Binder design review: HuvX

The target is the heme utilization protein HuvX. Its binding site is a set of strands bearing both hydrophobic and charged side chains, bordered by loops and a charged helix.

Target sequence: MVEKQSHLANLAAYMQTNPEELLEKIAQDHHVTLTQVIQALPGAKIVDGSHFDAIWDEVTTWGEVLFLIHTGDVIAEISGELPSGSHSQKYFNLRHQKGLSGHIKAEHCQHIAFIERNFMKMSTASMIFLNHMGQAMFKIFVGRDEKHQLKADQLEKFRALAKKIN

Starting minibinder, 82 residues: RAGAFFLSDVFGNLLTDKDEDLKKYYHQFMDAVLDLDASDEKVKKIFKKLFKAIFGEDSDEDDFEEDWEFVKKHYQEWRESQ

In silico complex, binder last:
């Protein structure tokens, strides 16, 4: 108990003095999960993974977003509209238009985090889907316009969605 | 350790189908970061192309050097752990 509280206090203090440090790096360096880092991140909105479908279905309406898989073993970046999906055979199965398809173990999603952060003077807004091990399953970033700025309509929808979900 | 992979979160979210130069320089940058034999000079040269693709040809050199130090720190720490 005391040791756990000391780790959380140290983590929060570190993050306040290192506001642009990469979240996964913080998790690695402090020997905590990514979920724990996000729980200590000011301004982050974290909701239960039971909201998976509501969030996913909303994002399918935004137009082009950036879907990112970033694990210890895989980096994949997929730009495009988020495909719709439906549950069958213990997977959330992506019904693709041309291109992207796949299968997601949506029941493994414990938390979904809404995060806005700046890196190198670039704004980012992302949803991170977190498994029961406190690791990112994948991330969905608000898309960019031709000047590499966040699409204003998507950012507005991102903030509205974060506010609506509880 | 996935330190170098963290840079994909910073830059990969910028990808769109409307900027082929950014996409090209991003992948070249990640290739160089992940190449344990690539010199810092090679990585910096490639990063400058990526940086200009993001911020424009007349971008601030002081901003570039600050961002380069952030980039260098992260991939070097990753390389040292390999």
């Amino acid at each position: 108990m005391v040791e756990k509280q000391s780790h959380l206090a140290n983590l929060a203090a570190y993050m306040q003095t290192n506001p642009e440090e990469l979240l996964e790096k913080i998790a690695q360096d402090h020997h905590v999960t990514l979920t724990q880092v996000i729980q200590a991140l000011p301004g982050a909105k974290i909701v239960d993974g039971s909201h998976f479908d509501a969030i996913w279905d909303e994002v399918t309406t935004w137009g082009e977003v950036l879907f990112l898989i970033h694990t210890g073993d895989v980096i994949a970046e997929i730009s495009g509209e988020l495909p719709s999906g439906s549950h069958s055979q213990k997977y959330f199965n992506l019904r693709h238009q041309k291109g992207l398809s796949g299968h997601i173990k949506a029941e493994h999603c414990q938390h979904i985090a809404f995060i806005e952060r700046n890196f190198m003077k670039m704004s980012t807004a992302s949803m991170i889907f977190l498994n029961h091990m406190g690791q990112a399953m994948f991330k969905i970033f608000v898309g960019r316009d031709e000047k590499h700025q966040l699409k204003a309509d998507q950012l507005e929808k991102f903030r509205a969605l974060a506010k609506k979900i509880n | 350790r996935a330190g170098a992979f963290f840079l994909s979160d910073v830059f990969g979210n910028l990808l769109t189908d409307k900027d082929e130069d950014l996409k090209k320089y991003y992948h070249q940058f990640m290739d160089a970061v992940l190449d344990l034999d690539a010199s810092d000079e090679k990585v910096k040269k490639i990063f400058k192309k990526l940086f200009k693709a993001i911020f424009g040809e007349d971008s601030d050199e002081d901003d570039f050097e600050e961002d380069w130090e952030f980039v260098k720190k992260h991939y070097q720490e990753w390389r040292e752990s390999q």

The binder lays its first helix across the strands, while its fourth helix meets the target around Glu21, Lys25, Met120 and Lys121. All structures and effects of edits described here are computed predictions, not measurements.

The first variant, D9I/T16Q, changes two positions in helix 1. Binder Asp9 forms a salt bridge with target Lys139 and a hydrogen bond with His70, though it lies near the like-charged Glu24. Binder Thr16 only grazes target Ser79 and Arg144. Predicted affinity decreases sharply, and the start remains the incumbent. The binder can no longer be placed reliably, so there are no new contacts to interpret. Losing the salt bridge may contribute, but the two edits cannot be separated.

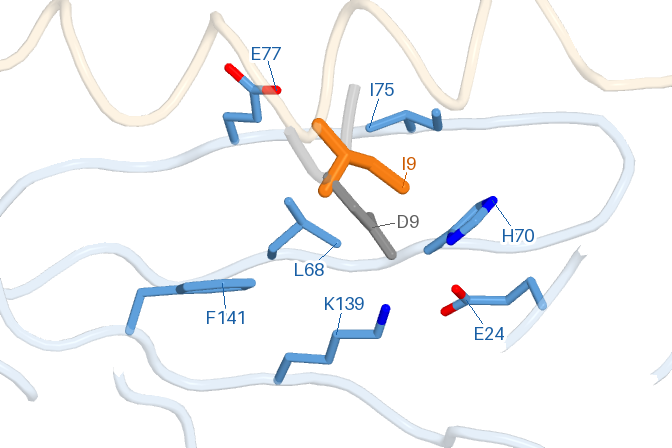
D9I near target His70, Lys139 and Phe141, with the old side chain gray, the new one orange and target residues blue. Dashes in these pictures mark polar contacts in a single prediction; some don't hold up in repeat predictions, and the text doesn't count them.

L14S replaces a helix 1 leucine that rests against target Met122 and Arg144. The result is a large decrease in predicted affinity. Serine hardly reaches those residues or His148, and new contacts elsewhere, with target Asp73 and Glu146, do not compensate. A small hydroxyl probably cannot cover the nonpolar surface that leucine does.

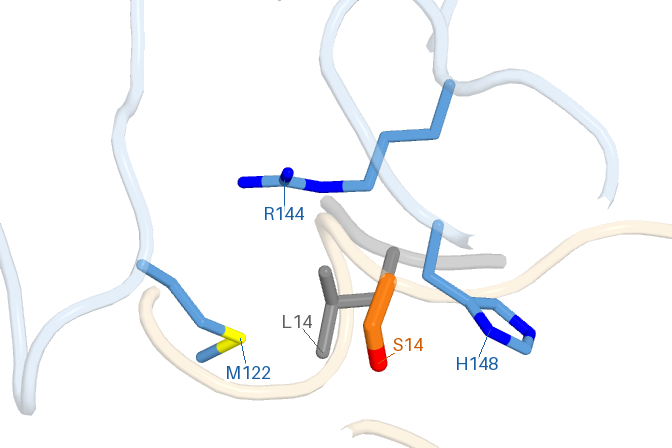
L14S beside target Met122, Arg144 and His148.

F47T/I54M alters helix 3, where Phe47 has no lasting contact with the target and Ile54 touches target Met122 while its backbone hydrogen-bonds to His148. Predicted affinity is essentially unchanged, and neither edit is kept. Methionine retains the Met122 contact without the hydrogen bond, suggesting that one hydrophobic side chain can stand in for another here.

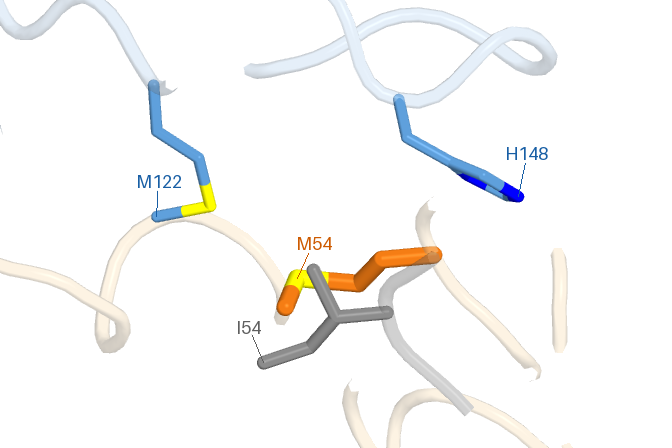
I54M beside target Met122 and His148.

F5E puts an acid early in helix 1, where phenylalanine lies against target His70 and Ile75 and makes a backbone hydrogen bond to His70. Predicted affinity increases, making this variant the incumbent. Glutamate keeps only the Ile75 contact, while binder Asp9 gains one with target Leu68. The position may suit a polar side chain better than a ring, but the contacts do not clearly explain the gain.

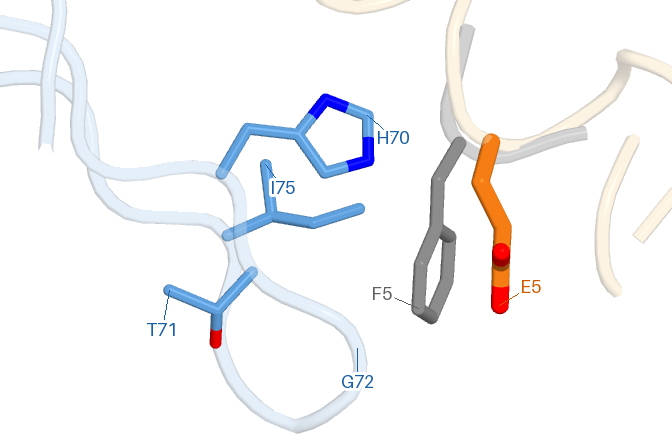
F5E near target His70, Thr71, Gly72 and Ile75.

R1Y/E66D edits the binder's N-terminal arginine, whose backbone hydrogen-bonds to target Gln28, and a helix 4 glutamate that pairs with target Lys121. Predicted affinity decreases, so both edits are dropped. The tyrosine instead meets target Gly72 and bonds to its backbone, and the aspartate makes no consistent contact. The shorter acid plausibly falls short of Lys121, although either edit could be responsible.

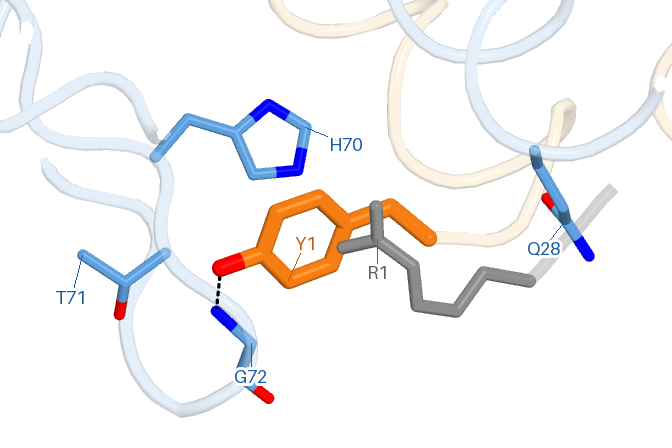
R1Y near target Gln28, His70 and Gly72.

D19L lies in the loop after helix 1, where the aspartate hydrogen-bonds to target His148. There is a steep decrease in predicted affinity. Leucine merely brushes target Glu146 and His148, and helix 1 loses contacts with target Leu68, His70 and Arg144. Beyond making its own hydrogen bond, the aspartate may help the loop hold that helix in position.

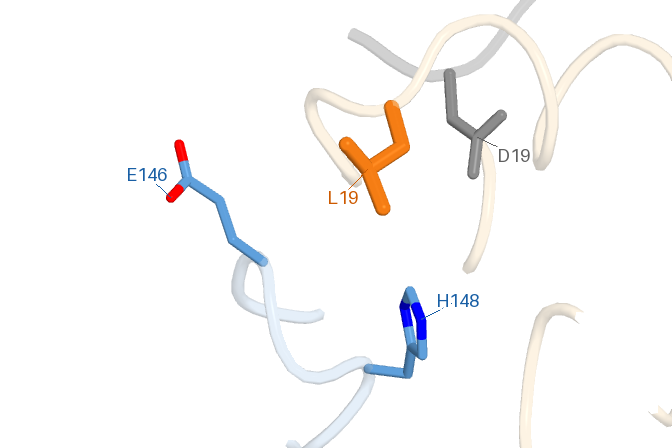
D19L beside target Glu146 and His148.

N13S shortens a helix 1 residue that touches target Phe141 and hydrogen-bonds to Arg144. Against the incumbent, predicted affinity decreases. Serine still meets Phe141 but loses the hydrogen bond, so the reach of the asparagine amide seems to matter more than polarity alone.

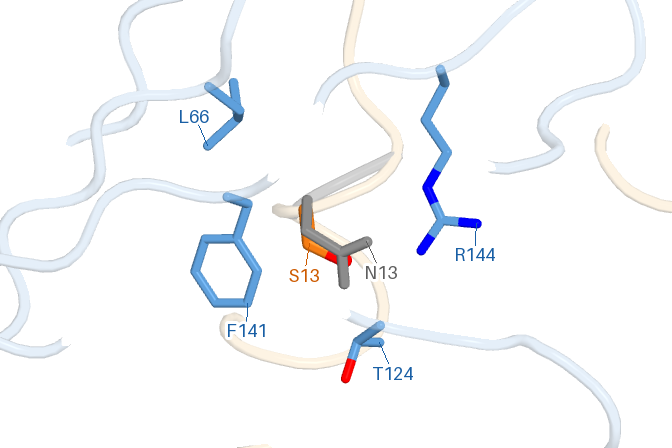
N13S among target Leu66, Thr124, Phe141 and Arg144.

F6Q/D17T makes an edit at each end of helix 1. Binder Phe6 sits against target Leu22, Glu24 and His70. Binder Asp17, in the following loop, hydrogen-bonds to target Ser79 and, through its backbone, to Glu64, whose negative charge lies close to its own. The pair increases predicted affinity and joins F5E in the incumbent. Glutamine keeps the Leu22 and Glu24 contacts, while threonine leaves Glu64 and Ser79 for target Arg144. Relief of charge repulsion is a reasonable explanation, but neither edit is tested alone.

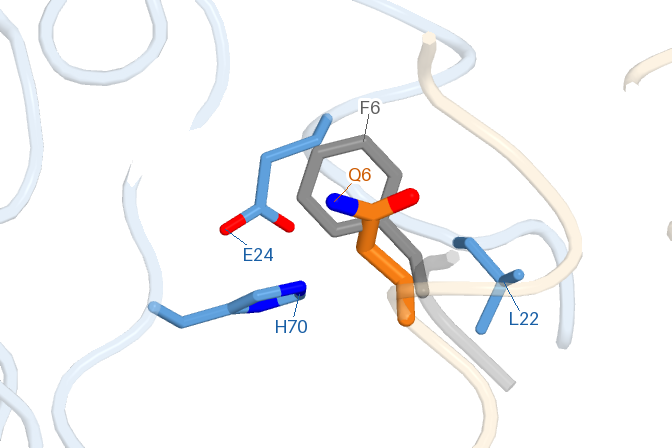
F6Q beside target Leu22, Glu24 and His70.

L22V trims the binder's own Leu22, in helix 2, which leans on target His148. Predicted affinity holds about level, and the incumbent stays. Valine preserves the contact, and binder Leu14 and Asp19 also engage His148, so a smaller aliphatic group appears sufficient.

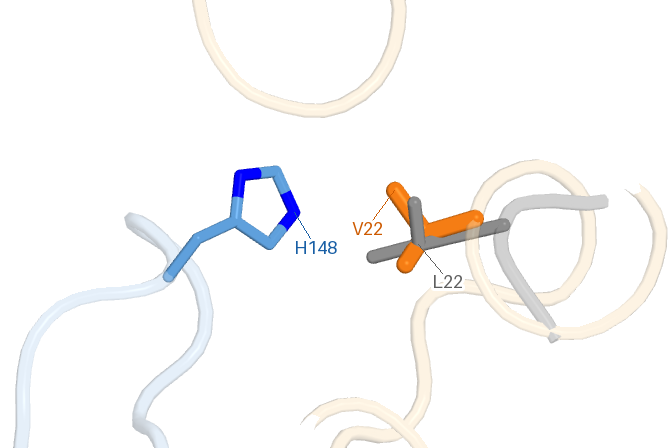
L22V beside target His148.

D9M removes the helix 1 acid that pairs with target Lys139, touches Phe141 and sits near Glu24. This decreases predicted affinity. Methionine reaches target Leu22, His70, Phe119 and Phe141, but the salt bridge is gone, and the binder's N-terminus loses contacts with target Glu24 and Gln28. Both variants with a hydrophobic residue here fare worse, which suggests that pairing with Lys139 is worth more than added nonpolar contact.

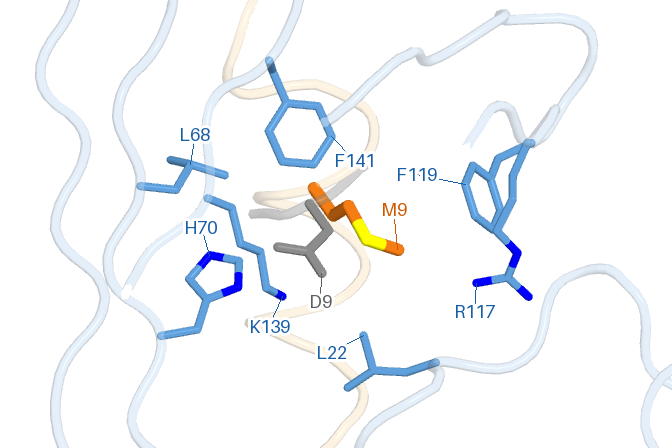
D9M among target Leu22, His70, Phe119, Lys139 and Phe141.

T16S takes a methyl group from the end of helix 1. In the incumbent, this threonine nestles against target Val65, Leu66 and Gly143 and hydrogen-bonds to the backbone of Arg144. Predicted affinity decreases. Serine keeps the hydrogen bond but loses that packing, pointing to the methyl group as a useful part of the fit.

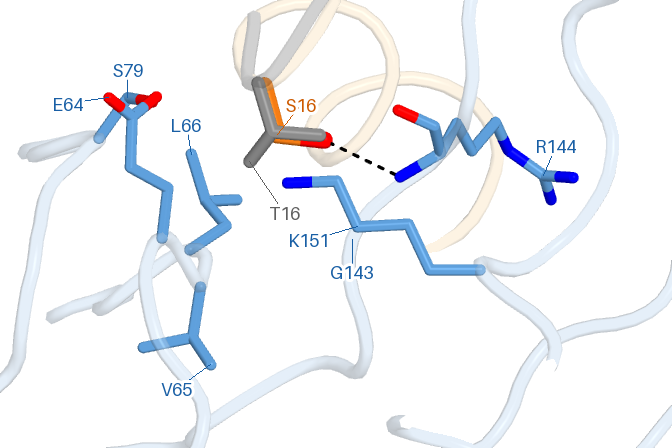
T16S among target Val65, Leu66, Gly143 and Arg144.

V10D introduces a charge in helix 1 where valine contacts target Phe119 and Met120. Predicted affinity shows no appreciable change, and valine is retained. Aspartate still touches Phe119, and binder Leu7 now does too. Such shifts along the helix may offset the expected cost of placing an acid beside nonpolar groups.

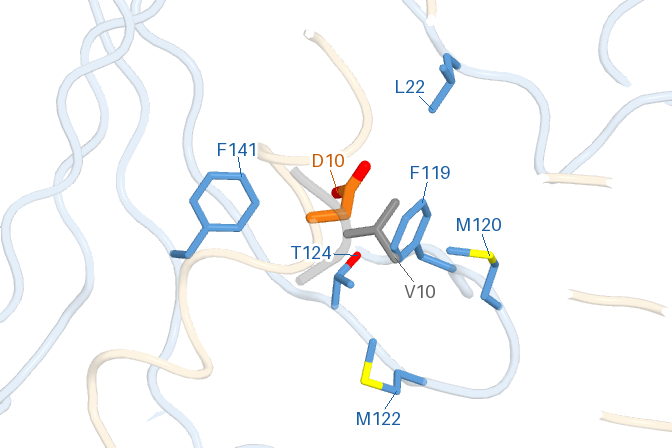
V10D near target Phe119, Met120 and Met122.

L22Y places an aromatic ring where the helix 2 leucine meets target His148. Predicted affinity decreases markedly. Tyrosine makes only glancing contact with His148, and binder Lys18 loses its contact with target Glu146. Since valine is tolerated, the likely difficulty is a ring too large or rigid to settle against this target loop.

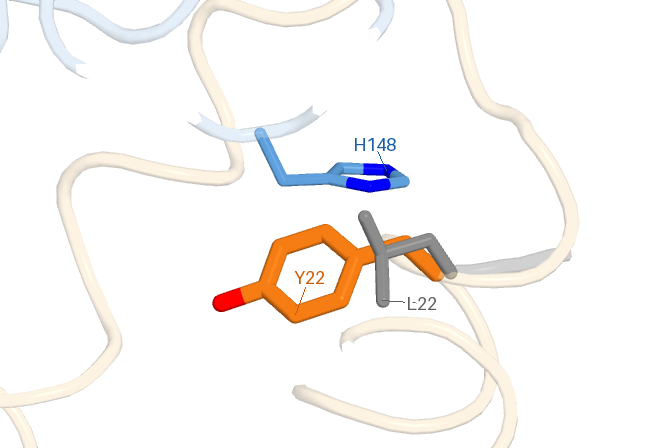
L22Y beside target His148.

S8M/Y26Q changes two residues near target Glu77. Ser8 in helix 1 skims that glutamate along with target Leu68, His70 and Ile75, while Tyr26 in helix 2 rests on it and forms a hydrogen bond. Predicted affinity stays much the same, and the pair is not carried forward. Methionine gains contact with Leu68 and Glu77, but glutamine has no stable target partner. A gain and a loss may cancel, or both edits may matter little.

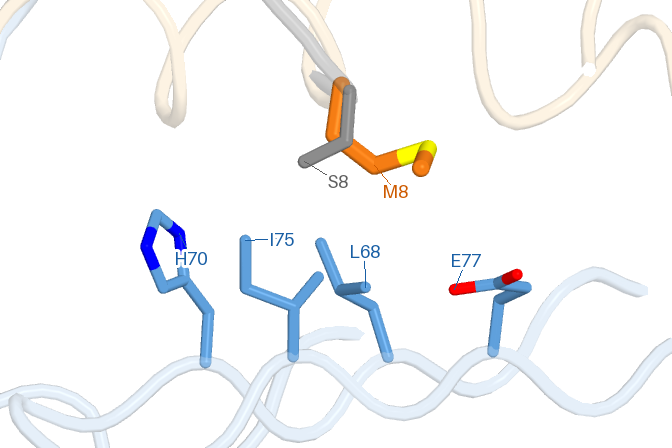
S8M near target Leu68, His70, Ile75 and Glu77.

S8V changes the same loosely engaged serine, leaving binder Tyr26 in place. Predicted affinity increases, and the variant becomes the incumbent. Valine sits against target Leu68, Ile75 and Glu77, and binder Glu5 now hydrogen-bonds to His70 through its side chain instead of its backbone. The branched nonpolar group probably fills space over the strands that serine leaves open.

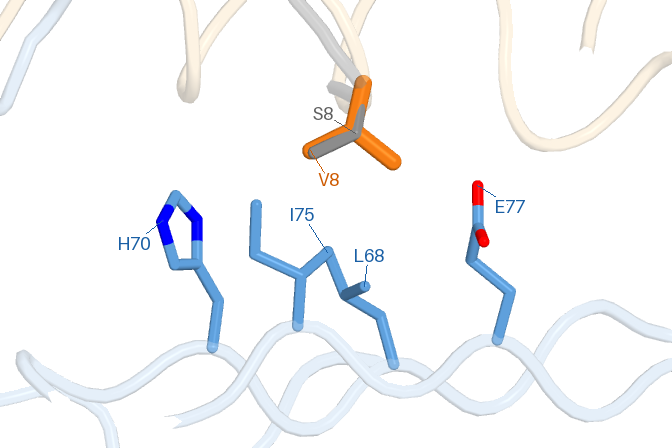
S8V near target Leu68, His70, Ile75 and Glu77.

The best design overall carries F5E/F6Q/S8V/D17T, with a large increase in predicted affinity over the start and a confidently modelled interface.

Final sequence: RAGAEQLVDVFGNLLTTKDEDLKKYYHQFMDAVLDLDASDEKVKKIFKKLFKAIFGEDSDEDDFEEDWEFVKKHYQEWRESQ

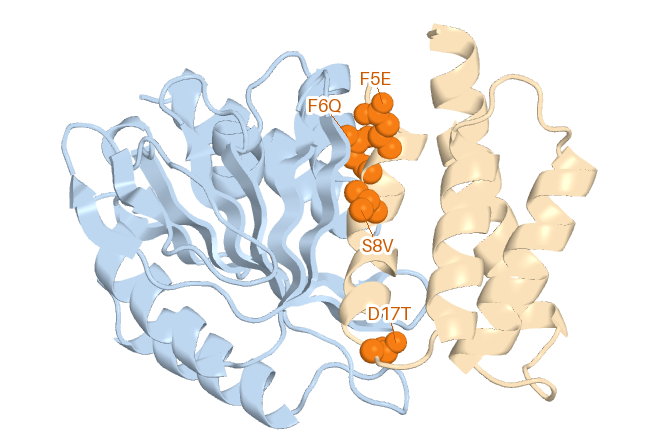
The final complex, with the target pale blue, the binder pale orange and side chains that differ from the start as orange spheres.

The predictions favor a binder anchored by helix 1, with a mix of polar and nonpolar side chains. They prefer a compact hydrophobe such as valine at position 8 over target Leu68 and Ile75, aspartate at 9 for target Lys139, and asparagine at 13 and leucine at 14 for target Arg144. Threonine at 16 supplies both a hydrogen bond and packing near target Leu66. Glutamate is preferred to phenylalanine at 5, and glutamine at 6 with threonine at 17 is favored as a pair.

Near target His148, the predictions favor aspartate at binder position 19 and leucine or valine at 22. The best design also keeps binder Tyr26 on target Glu77 and the helix 4 salt bridges to target Glu21, Lys25 and Lys121, though no variant isolates their value. Binder positions 10 and 54 appear more forgiving. The changes to avoid are hydrophobic replacements for the acids at 9 and 19, serine at 13, 14 or 16, and a bulky ring at 22.